Designing a minibinder against glutathione peroxidase

The target is a eukaryotic glutathione peroxidase.

Target sequence: MATSTQPQSIHDFTVKDAKGDDVDLSIYKGKVLLIVNVASQCGLTNSNYTELTTLYQKYKDQGLEILAFPCNQFGSQEPGSNEEIQNFVCTRFKAEYPIFDKVDVNGATAAPIYKFLKSAKGGLFGDGIKWNFSKFLVDKEGKVVDRYAPTTSPLSIEKDVKKLLEKA

Starting binder: GEEEEELIREAEELFFYIYDAVEESAKRDEELTEEEIREILERIAEQYEKMKEYKAFANLLEALEDFREYMEELLRR

Folding the sequences together gives this model.
Amino acid sequence: MATSTQPQSIHDFTVKDAKGDDVDLSIYKGKVLLIVNVASQCGLTNSNYTELTTLYQKYKDQGLEILAFPCNQFGSQEPGSNEEIQNFVCTRFKAEYPIFDKVDVNGATAAPIYKFLKSAKGGLFGDGIKWNFSKFLVDKEGKVVDRYAPTTSPLSIEKDVKKLLEKA
Amino acid sequence: GEEEEELIREAEELFFYIYDAVEESAKRDEELTEEEIREILERIAEQYEKMKEYKAFANLLEALEDFREYMEELLRR
């Protein structure tokens, strides 16, 4: 289905939380966002979640939010229910940032937020998401300002996060 | 199945190898050599052939095509 909407900001989107309830992303106005597609059974899982939690704990009170979207499109490495995913991430990695409803990030069934993210910032090898733990950085106005490969560690993004947080 | 899981693991290793090779090239400000690019292209082609009959791998196959296009563009320079 082709969309007729031309969103200008991440804040124009509504997504589903883990319970299936609507979350209007305008609640994140004024926050710097790191948006990550995640998986529980990936070689990158332990390091990324550990570092995402470290980054969040350091900057959450300064206005960083991490939006995690489980996705099963890359090797079926996120097969669990939303409840199972939430329990795993929160128990194992002490994640306090939101874990949303599982989504597709590529193809005709890609979530509208991911169609927007990909169109706003392409990757080195084109717009499509290539693997688990691709990252998008969003400023306080909801503009997508950068994109990072799966192999880019969350802590290596800290300098960019800090720069956006320090802007008035 | 077990064969599909092995193909997924192989694809992951190849994807990370490609990302690492490009990142290393950028860090050293040294372009990949034609030999390195052709070796990567050969691995992409081999992985694609193993996986192309599995509809479940559509996203992985698209990634392989994107990597191939990038590498072929480098050869045109």

All structures and binding changes here are computed predictions, not measurements.

Problem: The starting binder is the first reference, the running best that each trial must beat. Its Glu12 hydrogen-bonds to target Trp131, and its Asn59 touches target Gln73 and Phe74 and hydrogen-bonds to Asn106. Would you expect E12R with N59D to help it engage the target?

Solution: No, predicted engagement seems unaffected, so neither mutation is kept. Arg12 touches Trp131 without the hydrogen bond, while Asp59 adds one to Gln73. These changes may offset each other.

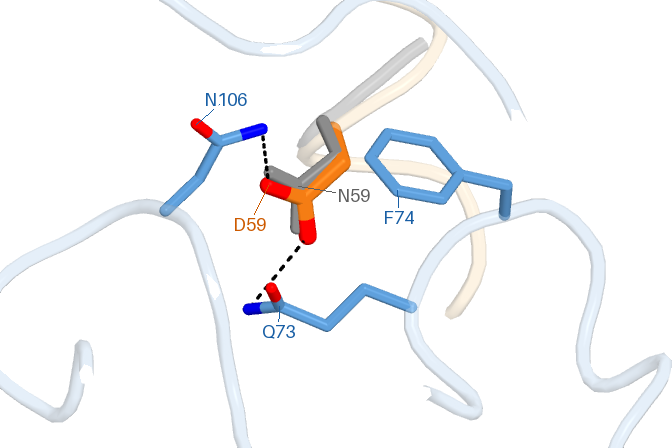
N59D beside target Gln73, Phe74 and Asn106, with the old side chain gray, the new one orange and target residues blue. Throughout, dashed lines are the polar contacts of just the one model drawn; the discussion ignores those that don't recur across predictions.

Problem: Leu60, on the binder's third helix, rests against target Phe74 and Trp131. Gain, loss or no change from L60Y?

Solution: A predicted loss, and the reference stands. Tyr60 meets Phe74 and Gly75 but leaves Trp131, perhaps because its ring is too bulky for this spot.

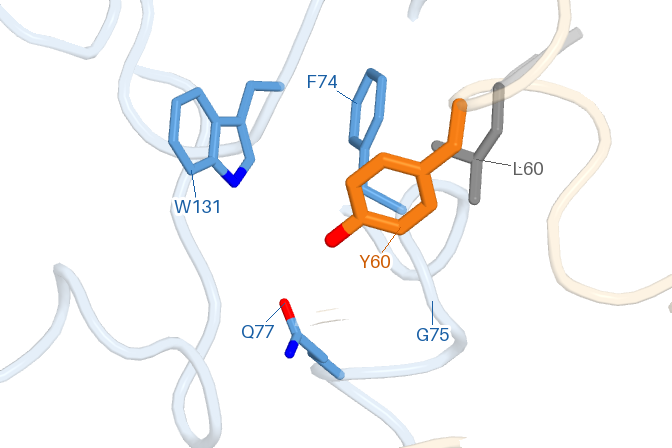
L60Y with target Phe74, Gly75, Gln77 and Trp131.

Problem: Binder Phe16 lies against target Leu44, Trp131 and Thr151, and binder Tyr70 against Leu124 and Phe125. In what direction, if any, would F16N with Y70F move binding?

Solution: Downward in the prediction, so both are dropped. Phe70 keeps the same partners, but Asn16 reaches only Thr151, and binder Glu12 loses its bond to Trp131. The likelier culprit is the small polar side chain at 16, which leaves a hydrophobic patch uncovered.

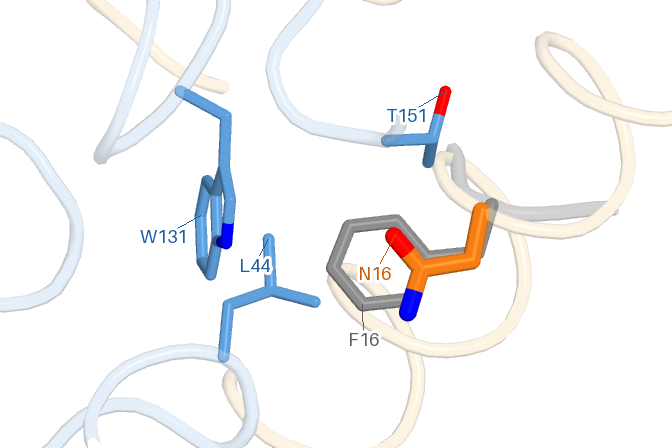
F16N with target Leu44, Trp131 and Thr151.

Problem: Lys27, on the binder's first helix, makes no lasting contact with the target. True or false: K27R would boost affinity.

Solution: True, predicted affinity goes up, and this becomes the reference. Arg27 has no lasting target contact either, so the contacts do not explain the gain.

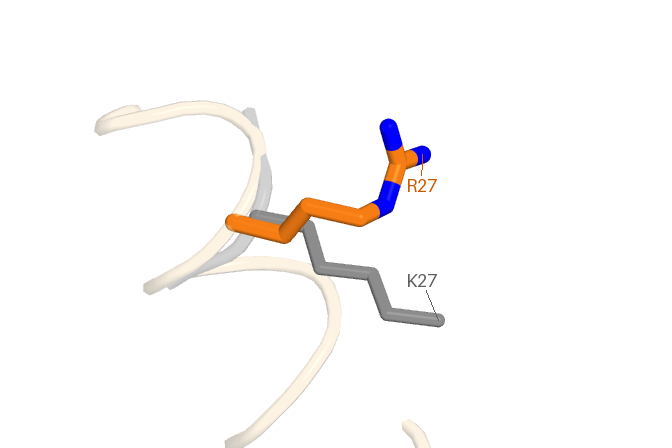
K27R, with no target residue near enough to draw.

Problem: Binder Phe15 touches target Trp131, and binder Leu60 touches Phe74 and Trp131. Binder Asp66 contacts Phe125 and forms a salt bridge with Lys130. Would you expect F15I, L60I and D66L together to help?

Solution: No, they should greatly hinder engagement, and none is kept. Ile15 still meets Trp131, but Ile60 loses Phe74, and Leu66 loses Phe125 and the salt bridge. Giving up both a charge pair and an aromatic ring may be costly, though the mutations cannot be judged separately.

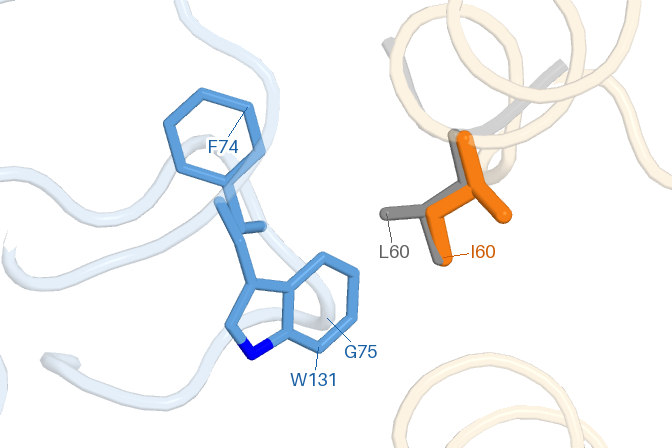
L60I with target Phe74, Gly75 and Trp131.

Problem: Binder Ile8 touches target Gly75, while binder Leu60 sits against Phe74 and Trp131. Gain, loss or no change from I8V with L60E?

Solution: A predicted gain, and both enter the reference. Val8 touches Trp131 as well as Gly75. Glu60 gives up Phe74, stays against Trp131 and hydrogen-bonds to the Gly75 backbone. A closer fit around Trp131 may help, but neither mutation can take sole credit.

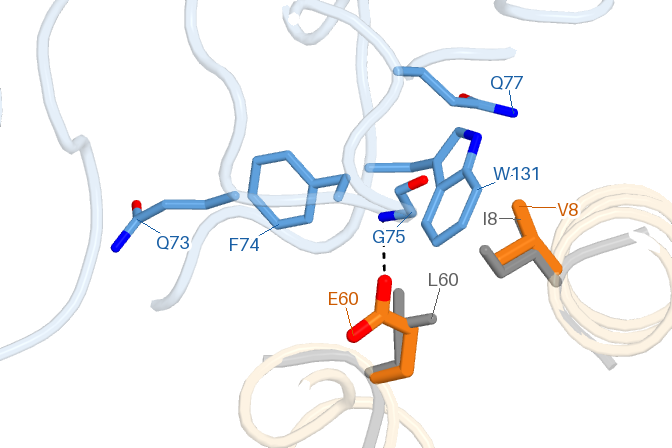
L60E and I8V with target Gln73, Phe74, Gly75, Gln77 and Trp131.

Problem: Binder Phe15 and Glu60 both touch target Trp131, and Glu60 also bonds to Gly75. Met51, on the binder's second helix, has no lasting target contact. Which way, if any, would F15Y, M51L and E60L move binding?

Solution: Downward, by prediction, so the reference holds. Tyr15 keeps Trp131, Leu51 stays off the target, and Leu60 trades the Gly75 bond for contact with Phe74. Leucine may suit this spot less well, but either of the other mutations could be responsible.

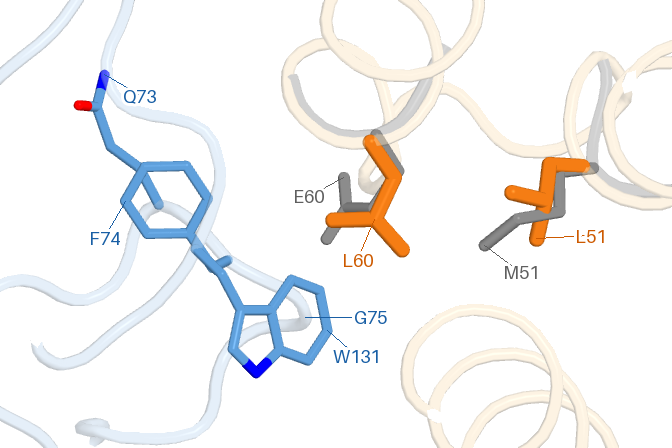
E60L and M51L with target Gln73, Phe74, Gly75 and Trp131.

Problem: Binder Val8 touches target Gly75 and Trp131, binder Phe16 covers Leu44, Trp131 and Thr151, and binder Asp66 pairs with Lys130. True or false: V8E, F16R and D66E together would raise affinity.

Solution: False; predicted affinity falls sharply, and all are discarded. Glu66 preserves the salt bridge, but Glu8 trades Trp131 for Gln77, and Arg16 only grazes the old partners of Phe16. Binder Glu12 also loses its bond to Trp131, and Glu60 its contact there. The added charges probably disrupt the hydrophobic packing around that tryptophan.

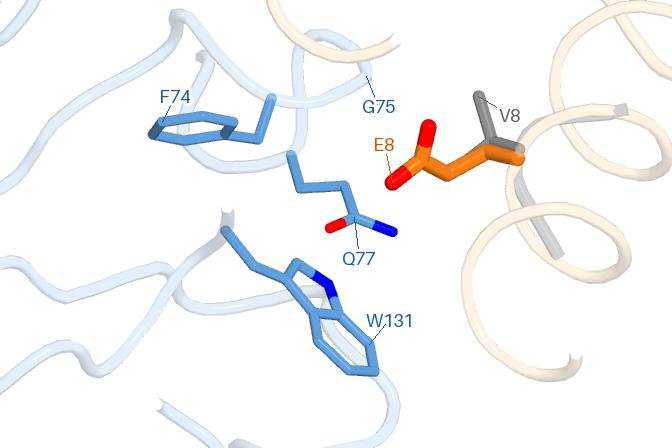
V8E with target Phe74, Gly75, Gln77 and Trp131.

Problem: Binder Asn59 touches target Phe74 and hydrogen-bonds to Asn106, while binder Glu69 has no lasting target contact. Would you expect N59Q with E69A to help?

Solution: No, modelled engagement is about the same, and neither is adopted. The longer Gln59 keeps the hydrogen bond and also reaches Gln73, while Ala69 stays clear of the target. Position 59 seems to accept several polar side chains.

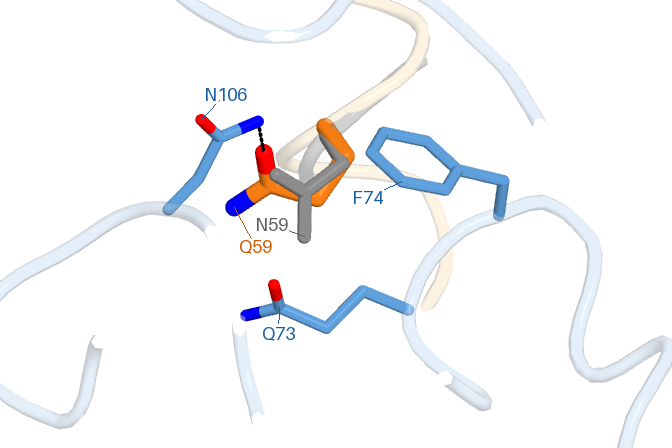
N59Q with target Gln73, Phe74 and Asn106.

Problem: Binder Glu23 only brushes target Ala149, Thr151 and Thr152. Gain, loss or no change from E23S?

Solution: No real change is predicted, so Glu23 stays. The shorter Ser23 has no lasting target contact, which suggests that those glancing contacts contribute little.

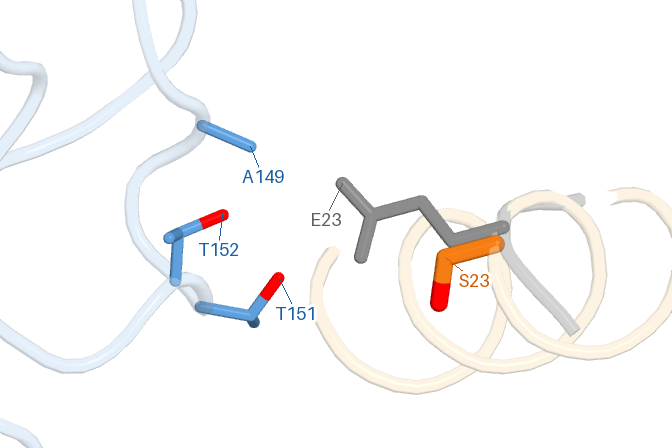
E23S with target Ala149, Thr151 and Thr152.

Problem: Binder Glu60 hydrogen-bonds to the backbone of target Gly75 and leans on Trp131. In what direction, if any, would E60A move binding?

Solution: No direction; predicted binding stays about level, and Glu60 remains. Ala60 loses the bond and only skims Trp131, while binder Glu12 gains a bond to target Gln77. The Gly75 bond therefore looks dispensable, and avoiding a bulky hydrophobic group at 60 may matter more.

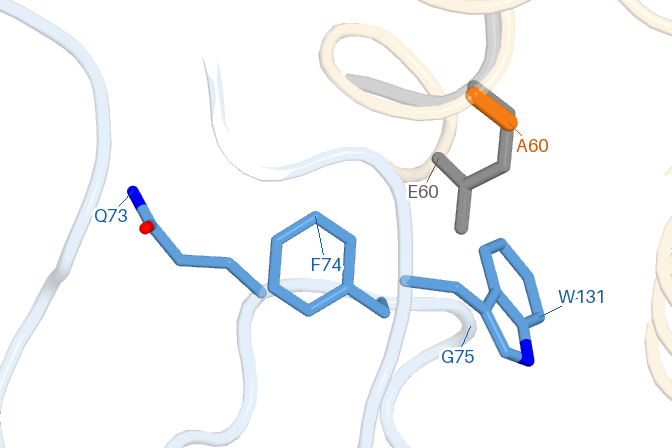
E60A with target Gln73, Phe74, Gly75 and Trp131.

Problem: Binder Ile18 and Phe67 both press against target Phe125, and Phe67 also meets Lys130. True or false: I18Y with F67I would boost affinity.

Solution: False; predicted affinity drops steeply, and neither is kept. Tyr18 hardly reaches Phe125, Ile67 loses Lys130, and binder Phe16 comes away from Trp131. Reshaping the hydrophobic cradle for Phe125 probably unsettles the wider interface.

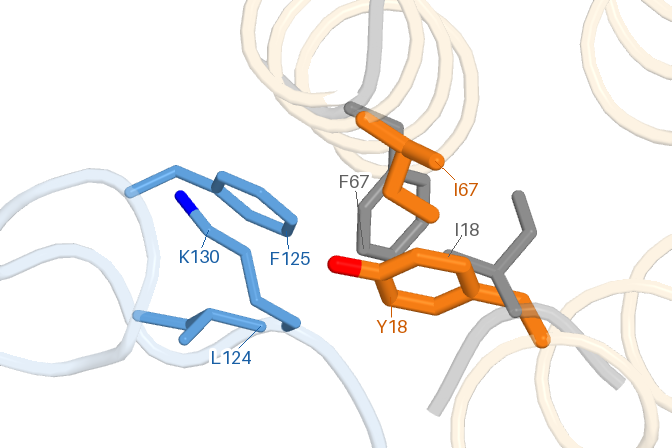
F67I and I18Y with target Leu124, Phe125 and Lys130.

Problem: Binder Val22 touches target Leu124 and Phe125, and binder Phe67 touches Phe125 and Lys130. Would you expect V22F with F67T to help?

Solution: No, they should hinder engagement, so the reference is unchanged. Phe22 keeps the same partners, but Thr67 loses Lys130. Some contacts appear along the binder's first helix, while its Asn59 parts from target Phe74 and Asn106. Both trials that remove Phe67 fare worse, hinting that its ring helps seat the third helix, though neither tests it alone.

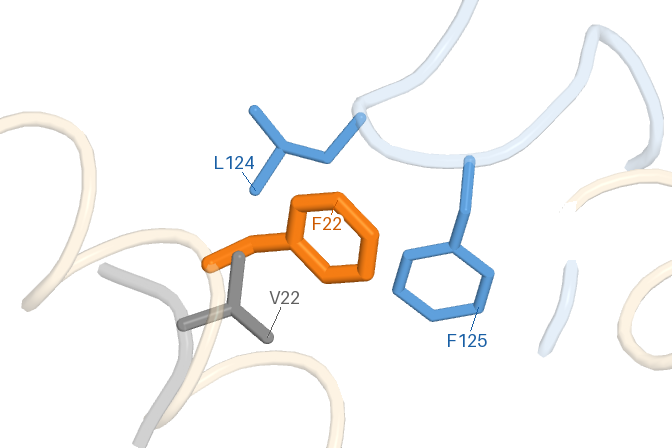
V22F with target Leu124 and Phe125.

Problem: Binder Glu23 brushes target Ala149, Thr151 and Thr152, and binder Ala26 has no lasting target contact. Binder Asn59 meets Phe74 and bonds to Asn106. Gain, loss or no change from E23L, A26K and N59Q?

Solution: A predicted gain, and all three join the reference. Leu23 and Lys26 both reach target Leu124, which suits leucine and the hydrocarbon stem of lysine. Gln59 again adds Gln73, and binder Glu12 bonds to Gln77. Those latter contacts brought no gain in the N59Q and E69A trial, so covering Leu124 is the likelier explanation.

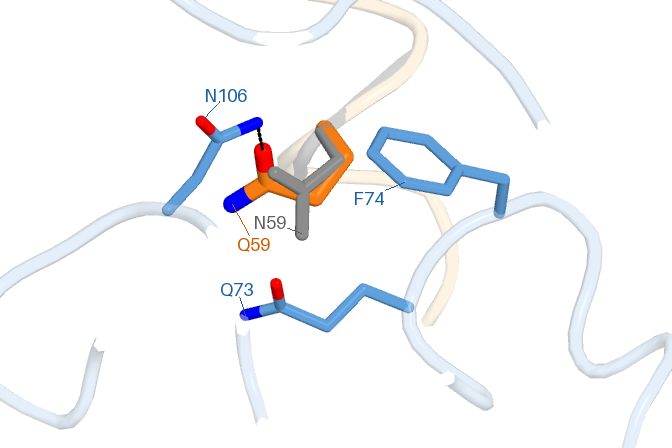
N59Q with target Gln73, Phe74 and Asn106.

Problem: Binder Tyr17 has no lasting target contact, while binder Asp20 hydrogen-bonds to target Thr151. Which way, if any, would Y17E with D20T move binding?

Solution: Neither way; predicted binding holds about steady, and neither is adopted. Glu17 and Thr20 both stay off the target, so the Thr151 bond appears to add little.

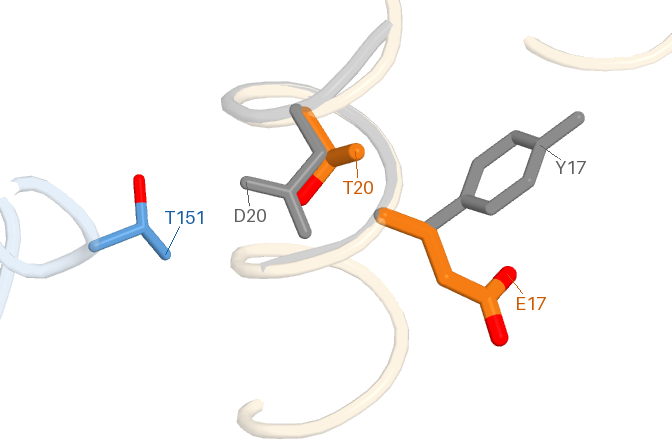
D20T and Y17E with target Thr151.

The best design carries I8V, E23L, A26K, K27R, N59Q and L60E. Its modelled interface is confident, and it is predicted to bind far better than the starting binder.

Final binder: GEEEEELVREAEELFFYIYDAVLESKRRDEELTEEEIREILERIAEQYEKMKEYKAFAQELEALEDFREYMEELLRR

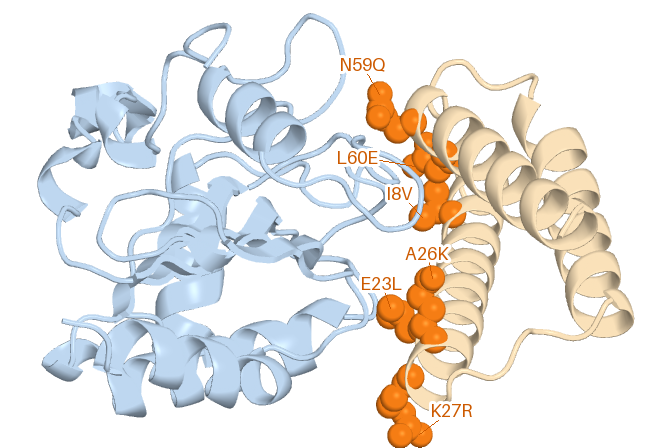
The final complex, with the target pale blue, the binder pale orange and side chains that differ from the start as orange spheres.

The predictions favor a binder whose first and third helices cover the target's exposed hydrophobic loop residues. Around target Trp131, they favor a compact valine at binder position 8, phenylalanines at 15 and 16, and a hydrogen-bonding Glu12. Around target Leu124 and Phe125, they favor aliphatic residues at 18, 22 and 23, a long side chain at 26, and aromatic rings at 19, 67 and 70. Much of this rests on contacts and combined mutations rather than single changes.

At the polar edges, the predictions favor an acid at binder position 66 for target Lys130, a polar residue at 59 for target Asn106, and glutamate or alanine at 60. Binder Arg27 is preferred for reasons the contacts leave open. The changes to avoid are a polar or charged residue at 16, tyrosine at 60 and, probably, a smaller side chain at 67.